Researcher: The target is an archaeal polymerase nucleotidyl transferase domain-containing protein: MSLDYFKEEWERRINMLKNARQYLKVIKRVCVNEISAECKVILFGSVARGNYRLDSDVDVLVIVPNIKDEWDRSKISVKLHKAINAWDPFEIHVITPEEYKNWYSKFIDIWEEIT

The starting antibody Fv, numbered sequentially along each chain, is: VH: EVKLEESGGGLVQPGGSMKLSCAASGFGFDIWIMDWVRQSPEKGLEWVAEIIMGPYIYAIHYAESVKGRFTVSRDDSKSSVYLQMNSLRAEDTGIYYCSGDDFEYWGQGTLVTVSA VL: QVVLTQSPGIMSASPGEKVTITCSASSSLYFMYWFQQKPGTSPKLWIYSTSNLASGVPARFRGSGSGTSYSLTISRMEAEDAATYYCQQSSSGPPTFGGGTKLEIK

This is the structural model for those sequences.
Amino acid sequence: MSLDYFKEEWERRINMLKNARQYLKVIKRVCVNEISAECKVILFGSVARGNYRLDSDVDVLVIVPNIKDEWDRSKISVKLHKAINAWDPFEIHVITPEEYKNWYSKFIDIWEEIT
Amino acid sequence: EVKLEESGGGLVQPGGSMKLSCAASGFGFDIWIMDWVRQSPEKGLEWVAEIIMGPYIYAIHYAESVKGRFTVSRDDSKSSVYLQMNSLRAEDTGIYYCSGDDFEYWGQGTLVTVSA
Amino acid sequence: QVVLTQSPGIMSASPGEKVTITCSASSSLYFMYWFQQKPGTSPKLWIYSTSNLASGVPARFRGSGSGTSYSLTISRMEAEDAATYYCQQSSSGPPTFGGGTKLEIK
Repeated sequence: MSLDYFKEEWERRINMLKNARQYLKVIKRVCVNEISAECKVILFGSVARGNYRLDSDVDVLVIVPNIKDEWDRSKISVKLHKAINAWDPFEIHVITPEEYKNWYSKFIDIWEEIT
Repeated sequence: EVKLEESGGGLVQPGGSMKLSCAASGFGFDIWIMDWVRQSPEKGLEWVAEIIMGPYIYAIHYAESVKGRFTVSRDDSKSSVYLQMNSLRAEDTGIYYCSGDDFEYWGQGTLVTVSA
Repeated sequence: QVVLTQSPGIMSASPGEKVTITCSASSSLYFMYWFQQKPGTSPKLWIYSTSNLASGVPARFRGSGSGTSYSLTISRMEAEDAATYYCQQSSSGPPTFGGGTKLEIK
């Protein structure tokens, strides 16, 4: 494994962590235009707190009102990752408004809604 | 330019089996959603199966009419998706298309005829 | 699964005539997709996300609708528009297609 390969991967992750909000604006736009006009995108976790490390994920909630099953979740997830052409370091949680209210809102301390 | 090409169609007796192939070229293997769709005069366009594949996602879904008889698989080394069709029935007759990126790309189709 | 019902099944139009094709869904959807197919060819994405024209589609085409009612409109029929048009949804459950509308030129 070359030093240049390691540097390129490290630089890619740092760039995405630093510019997370720009990527999430693309996710918001694609979700609203292709998934549901009522999509909401929320950044949370260490990137939202401002204390992320190189090995941090970009933690994202994508709130979609009409998810009926795991097939819908998988398809939406793949479409959103493809929209930004990246999997790592983004951790996209595709959830319903009910799941947000009943579960995720209880564990999230600092968050930012992407507009 | 993404190109999809189906192959493997032909004549088969009821109860028989057949395997269709969909070869992707260009940058087509960056397509993470692949579908099989068939077309007949009687039923028009009918979705058959979908494979969704990413680093942490592997999902395959089938139309109720083919569930248990058809199997989708993917071979990254050959840039290909396959449809294994077993226990074929007359109503499975049609032109079979592979399609990518949520129906944005389509192959030319391959004819499957199930007849005694 | 969502059933899409297209109307009419077959129609003819003279050059320059306004054409409207409808697609009714058995449950509410967020978006509708339209495909054009000519004999001997595969379907082509024509209108995506209800109202956006796919690349290369003439501006005389328009998509509209919401909920359970969607339409494809051609403001002025051209001979090259003769084709079969299919609506398609991926908003809920398995992808489903309408039965098609065969549009012929007079």

Modeller: Every structure and binding outcome here is computed, not measured.

Researcher: What would you expect VL F31Y to do to binding?

Modeller: Probably nothing, so the start remains the running best. In CDR-L1, phenylalanine rests against target N33, E34 and I35. Tyrosine adds hydrogen bonds to the backbone of target V32 and A37, but packing with N33 and VL Y30's bond to target N66 disappear, perhaps cancelling the benefit.

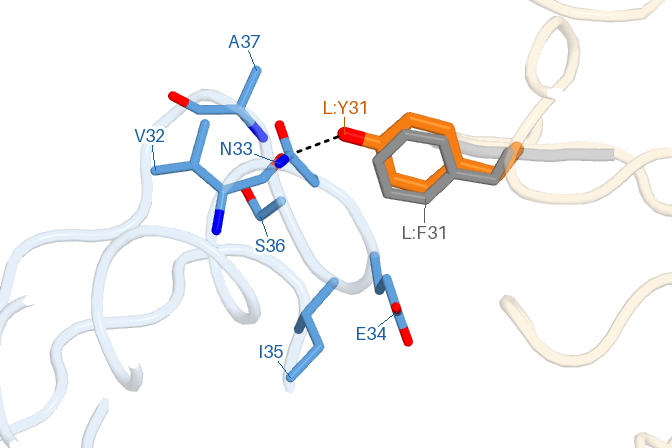
VL F31Y beside target V32 to A37, with the old side chain gray, the new one orange and the target blue. Throughout, dashed lines are the polar contacts of just the one model drawn; the discussion ignores those that don't recur across predictions.

Researcher: Up, down or flat after VH W32Y with VL G93S?

Modeller: Far up in the prediction, making this the running best. In CDR-H1, tryptophan lies against target V78 and W87; tyrosine meets V78 and K82 and hydrogen-bonds to W87. In CDR-L3, glycine only grazes target W71, while serine packs there, bonds to target K68 and D72 through its backbone, and offers D72 its hydroxyl. The new polar contacts plausibly help, but neither swap can be credited alone.

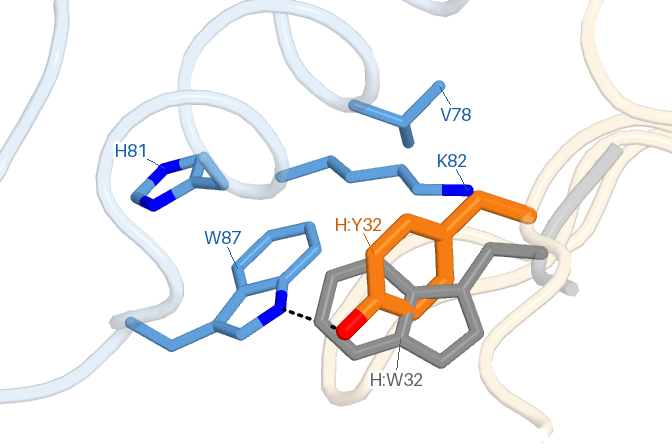
VH W32Y with target V78, H81, K82 and W87.

Researcher: Say we engineer in VH E50F and VL F31N. Gain, loss or no real change?

Modeller: A large predicted loss, with no reliable pose to inspect. VH E50, in CDR-H2, makes a salt bridge to target K75 and a hydrogen bond to W71, which phenylalanine cannot reproduce. VL F31N removes the ring covering target N33 to S36. Either could be costly.

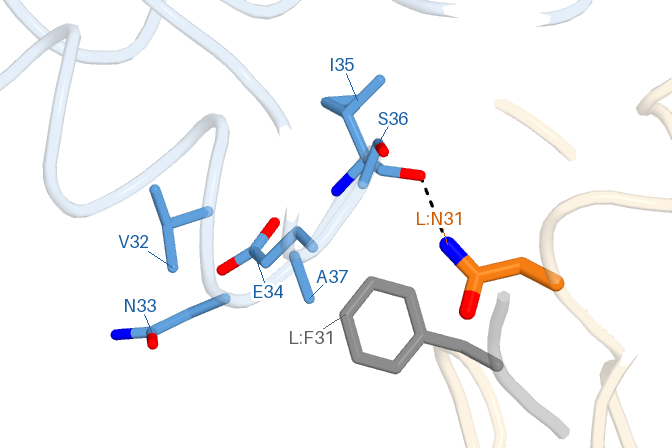
VL F31N beside target V32 to A37.

Researcher: What should VL Y30R do to binding, if anything?

Modeller: It is predicted to strengthen it, and becomes the running best. The CDR-L1 tyrosine contacts target S36, P65 and N66, hydrogen-bonding to the last. Arginine lies along target S36 and V64 and bonds to the backbone of I35 and N66. Its reach and hydrogen-bond donors may suit those carbonyls.

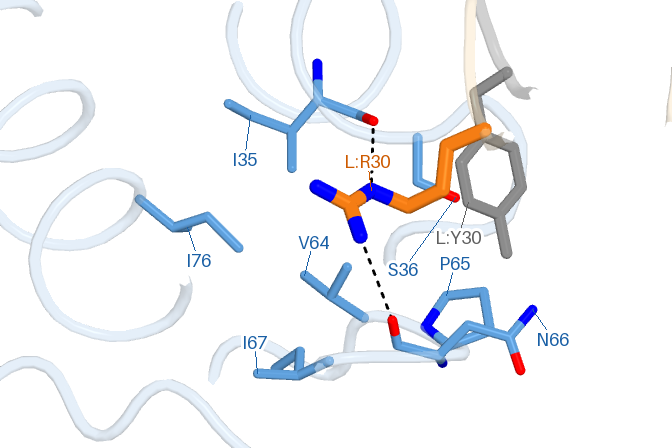
VL Y30R with target I35, S36 and V64 to I67.

Researcher: Is binding up, down or flat after VL S91Y?

Modeller: Predicted down. This CDR-L3 serine sits at the fringe of target N66 and D72. Tyrosine bonds to the N66 backbone and leans on target K68, but VH I33 and VH I52 lose packing with target K79 and V78, respectively. Its bulk may shift the fit elsewhere.

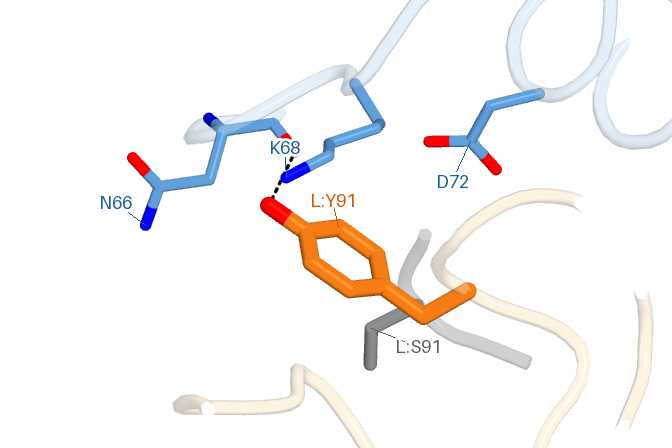
VL S91Y with target N66, K68 and D72.

Researcher: Say we combine VH F29S/D30N with VL R30S/Y33K. Gain, loss or no real change?

Modeller: A predicted gain, and all four swaps enter the running best. In CDR-H1, VH S29 comes just within reach of target K82, and the backbone of VH N30 bonds to K82, which aspartate only skimmed. In CDR-L1, VL S30 gives up arginine's bonds, and VL K33 loses tyrosine's bond to the target E34 backbone. Elsewhere, VH Y32 settles against target W87 and VL S92 bonds to target K68. These gains may outweigh the losses, though no swap is isolated.

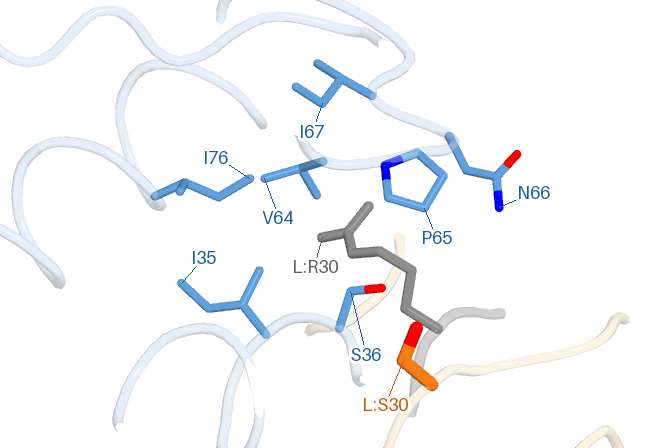
VL R30S with target I35, S36 and V64 to I67.

Researcher: What would you expect from VH G54A with VL L29V?

Modeller: Probably no change in binding. In CDR-H2, alanine meets target V78 and W87, where glycine hardly reached W87, but VH I52 loses target S74 and V78, suggesting an even trade. VL position 29, in CDR-L1, makes no lasting contact either way.

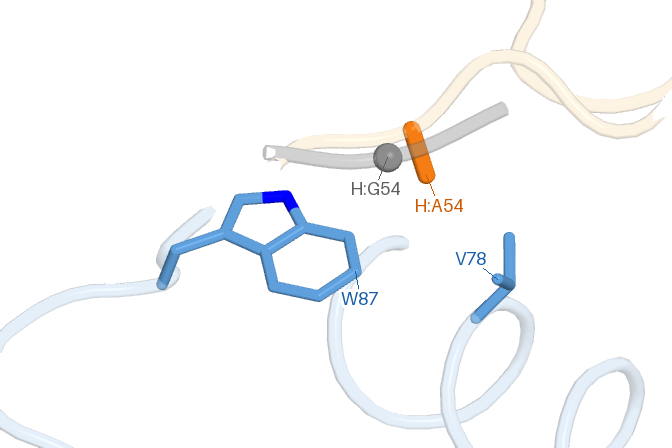
VH G54A with target V78 and W87.

Researcher: Up, down or flat after VH Y56V?

Modeller: Flat, as modelled. Both side chains rest on target W87 from CDR-H2, so a smaller hydrophobic group seems sufficient.

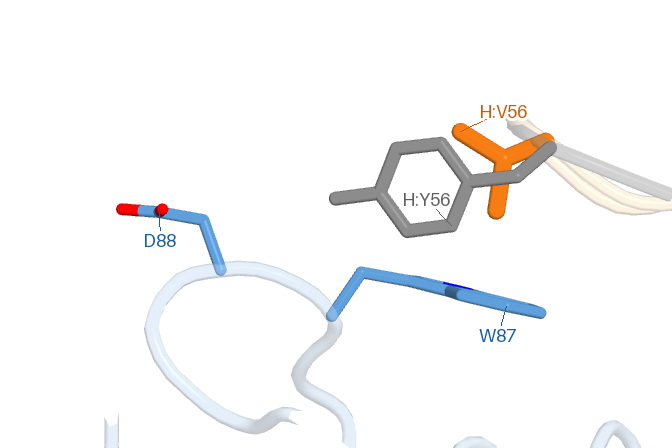
VH Y56V with target W87 and D88.

Researcher: Suppose we introduce VH Y58H. Gain, loss or neither?

Modeller: No real change is predicted. Neither residue at this CDR-H2 position steadily engages the target.

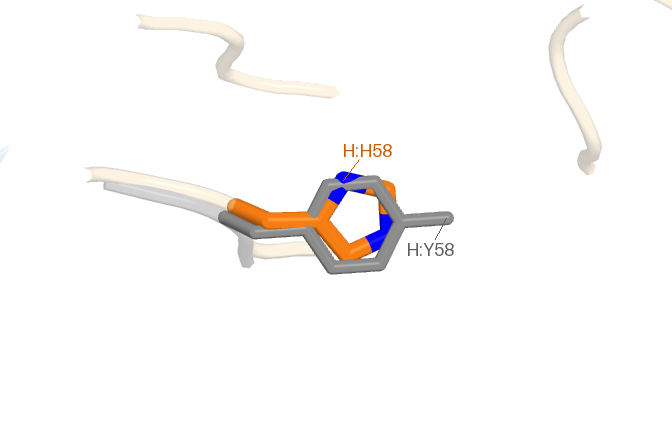
VH Y58H, with no target residue near enough to draw.

Researcher: How would you expect VL S49N/P94F to affect binding?

Modeller: I would expect it to weaken greatly. In CDR-L2, asparagine keeps serine's bond to the target N33 backbone and adds packing. In CDR-L3, phenylalanine loses proline's contact with target W71, and the neighbouring serines lose their bonds to target K68 and D72. Proline may hold that loop in shape, although the swaps are not separated.

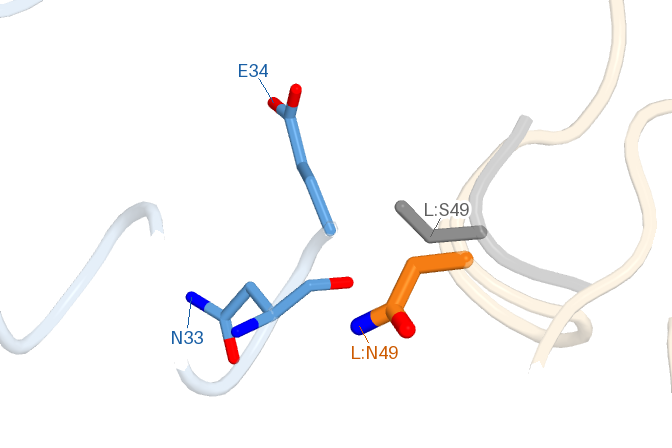
VL S49N with target N33 and E34.

Researcher: Binding after VL S93D: up, down or flat?

Modeller: Sharply down in the prediction. Aspartate stays against target W71 and hydrogen-bonds to it, but serine's bonds to target K68 and D72 vanish. A carboxylate is probably a poor replacement for a hydroxyl beside acidic D72.

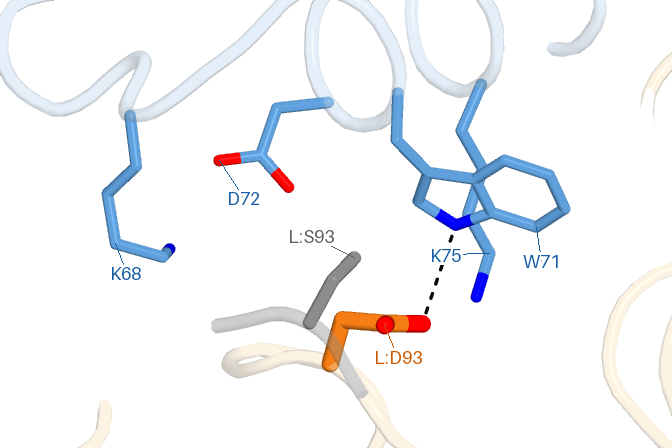
VL S93D with target K68, W71, D72 and K75.

Researcher: Say we make VH Y32D and VL S90R. Gain, loss or no real change?

Modeller: A large computed loss, and the complex cannot be placed with confidence. Aspartate removes the ring contacting target V78, K82 and W87. In CDR-L3, arginine puts a positive charge where serine just brushed target K75. Both could contribute.

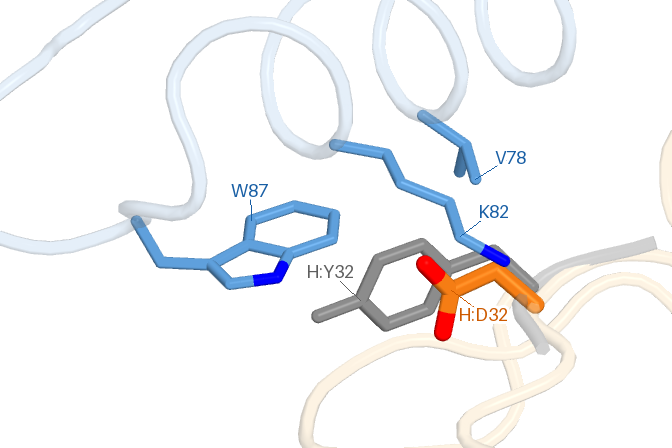
VH Y32D with target V78, K82 and W87.

Researcher: What would VL L29V do by itself?

Modeller: Nothing appreciable is predicted. Neither leucine nor valine holds a target contact, and this conservative CDR-L1 swap appears tolerated.

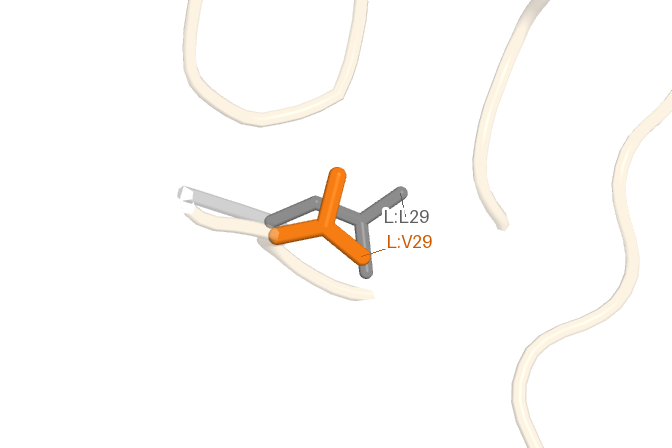
VL L29V, with no target residue close enough to show.

Researcher: Up, down or flat after VH N30D/Y32S with VL F31Y/S93G?

Modeller: Predicted far down. VH D30 adds a salt bridge to target K82, but VH S32 retains only target V78. VL Y31 bonds to target K79 while its packing shrinks to E34. VL G93 surrenders the bonds to target K68 and D72. Together, the lost contacts seem to outweigh the new ones.

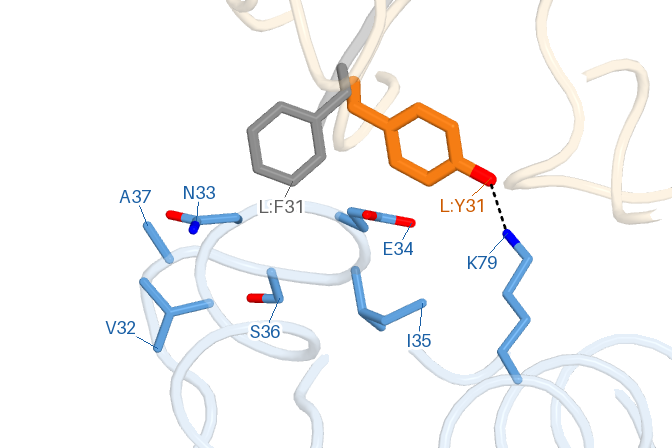
VL F31Y with target V32 to A37 and K79.

Researcher: Suppose we pair VH Y32I/D101N with VL S30A/S93Y. Gain, loss or neither?

Modeller: A large predicted loss, without a trustworthy pose. The swaps remove VH Y32's ring, the CDR-H3 charge that pairs with target K82, and the small serine bonded to target D72. VL S30 has little contact to lose, but the blame cannot be assigned.

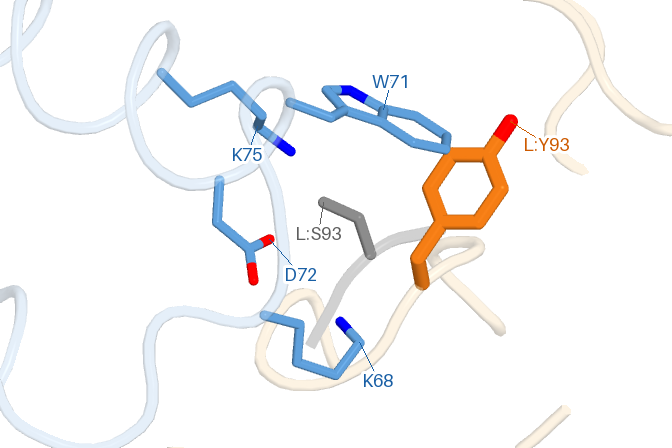
VL S93Y laid onto the running best's pose, with target K68, W71, D72 and K75.

Researcher: What do you expect of VL F31Y/P95R?

Modeller: Much weaker predicted binding. Packing at VL position 31 narrows to target I35. In CDR-L3, proline lightly contacts target W71 and K75; arginine presses against both and pairs with target D72. That brings like charges together at K75, and VH E50 loses its salt bridge there, a plausible cost.

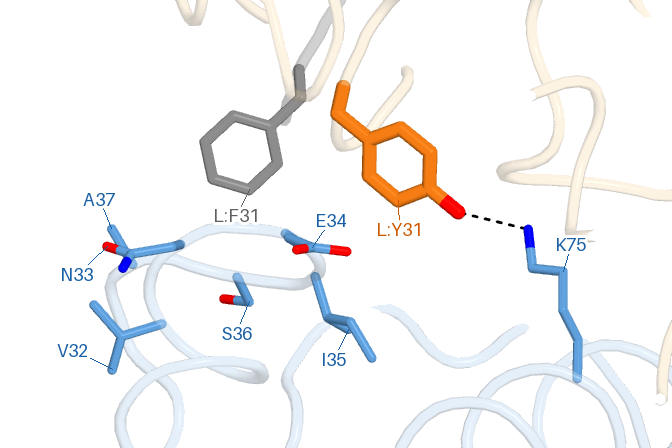
VL F31Y with target V32 to A37 and K75.

Researcher: Up, down or flat after VH N30P/Y32S with VL F31Y/K33Y?

Modeller: Down, as modelled. Both VL tyrosines bond to the target backbone, at V32, A37 and E34. However, VH P30 loses the backbone bond to target K82, and VH S32 loses K82 and W87. The CDR-L1 additions apparently cannot make up for CDR-H1.

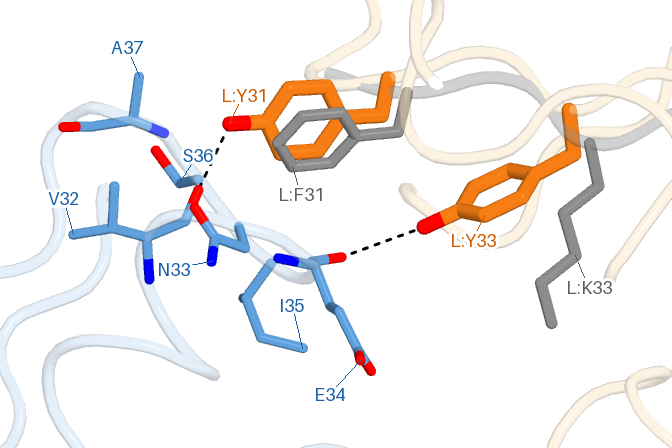
VL F31Y/K33Y beside target V32 to A37.

Researcher: Say we engineer VL S90R alone. Gain, loss or no real change?

Modeller: A large predicted loss. Serine scarcely reaches target K75, whereas arginine crowds it with another positive charge. Despite a new backbone bond to K75, VH I33 loses its packing there and VH E50 its salt bridge. As with VL P95R, arginine seems to disrupt that pairing.

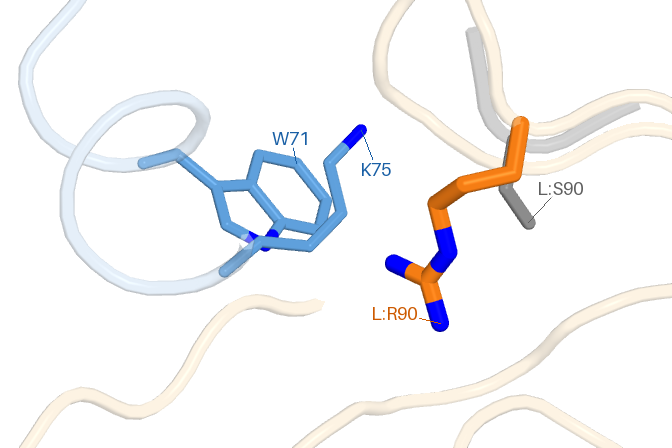
VL S90R with target W71 and K75.

Researcher: Which design is best overall?

Modeller: The variant carrying VH F29S/D30N/W32Y and VL Y30S/Y33K/G93S, with a confidently modelled interface and far better predicted binding than the start: VH: EVKLEESGGGLVQPGGSMKLSCAASGFGSNIYIMDWVRQSPEKGLEWVAEIIMGPYIYAIHYAESVKGRFTVSRDDSKSSVYLQMNSLRAEDTGIYYCSGDDFEYWGQGTLVTVSA VL: QVVLTQSPGIMSASPGEKVTITCSASSSLSFMKWFQQKPGTSPKLWIYSTSNLASGVPARFRGSGSGTSYSLTISRMEAEDAATYYCQQSSSSPPTFGGGTKLEIK

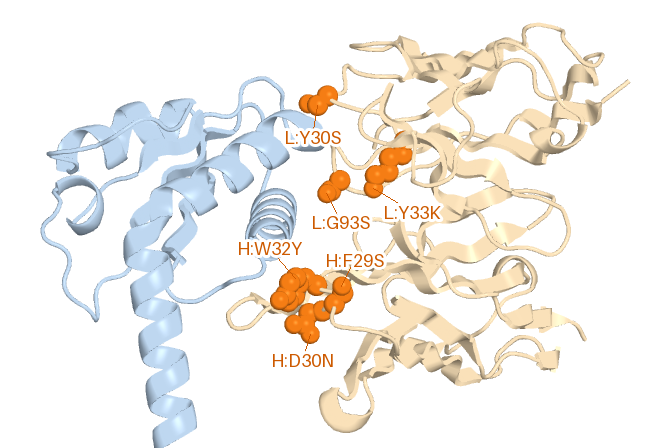
The final complex, with the target pale blue, the binder pale orange and side chains that differ from the start as orange spheres.

Researcher: What does this target want from a binder?

Modeller: The predictions favor acidic partners for its helical lysines: VH E50 for target K75, VH D102 for K79 and VH D101 for K82. Alongside them, VH I33, VH I52 and VH I57 supply hydrophobic packing around target V78, while VH Y32 offers a ring and a hydrogen bond at target W87.

In CDR-L3, they favor a small hydroxyl at VL S93 facing target D72, with VL P94 against target W71. VL F31 covers target N33 to S36, and tyrosine alone does about as well there. VL L29, VH Y56 and VH Y58 tolerate the swaps tried.

They disfavor positive charge beside target K75, aspartate at VL 93 and tyrosine at VL 91. Every variant replacing VH Y32 also fares worse, though always with other swaps. An added contact is worth judging by what it displaces elsewhere.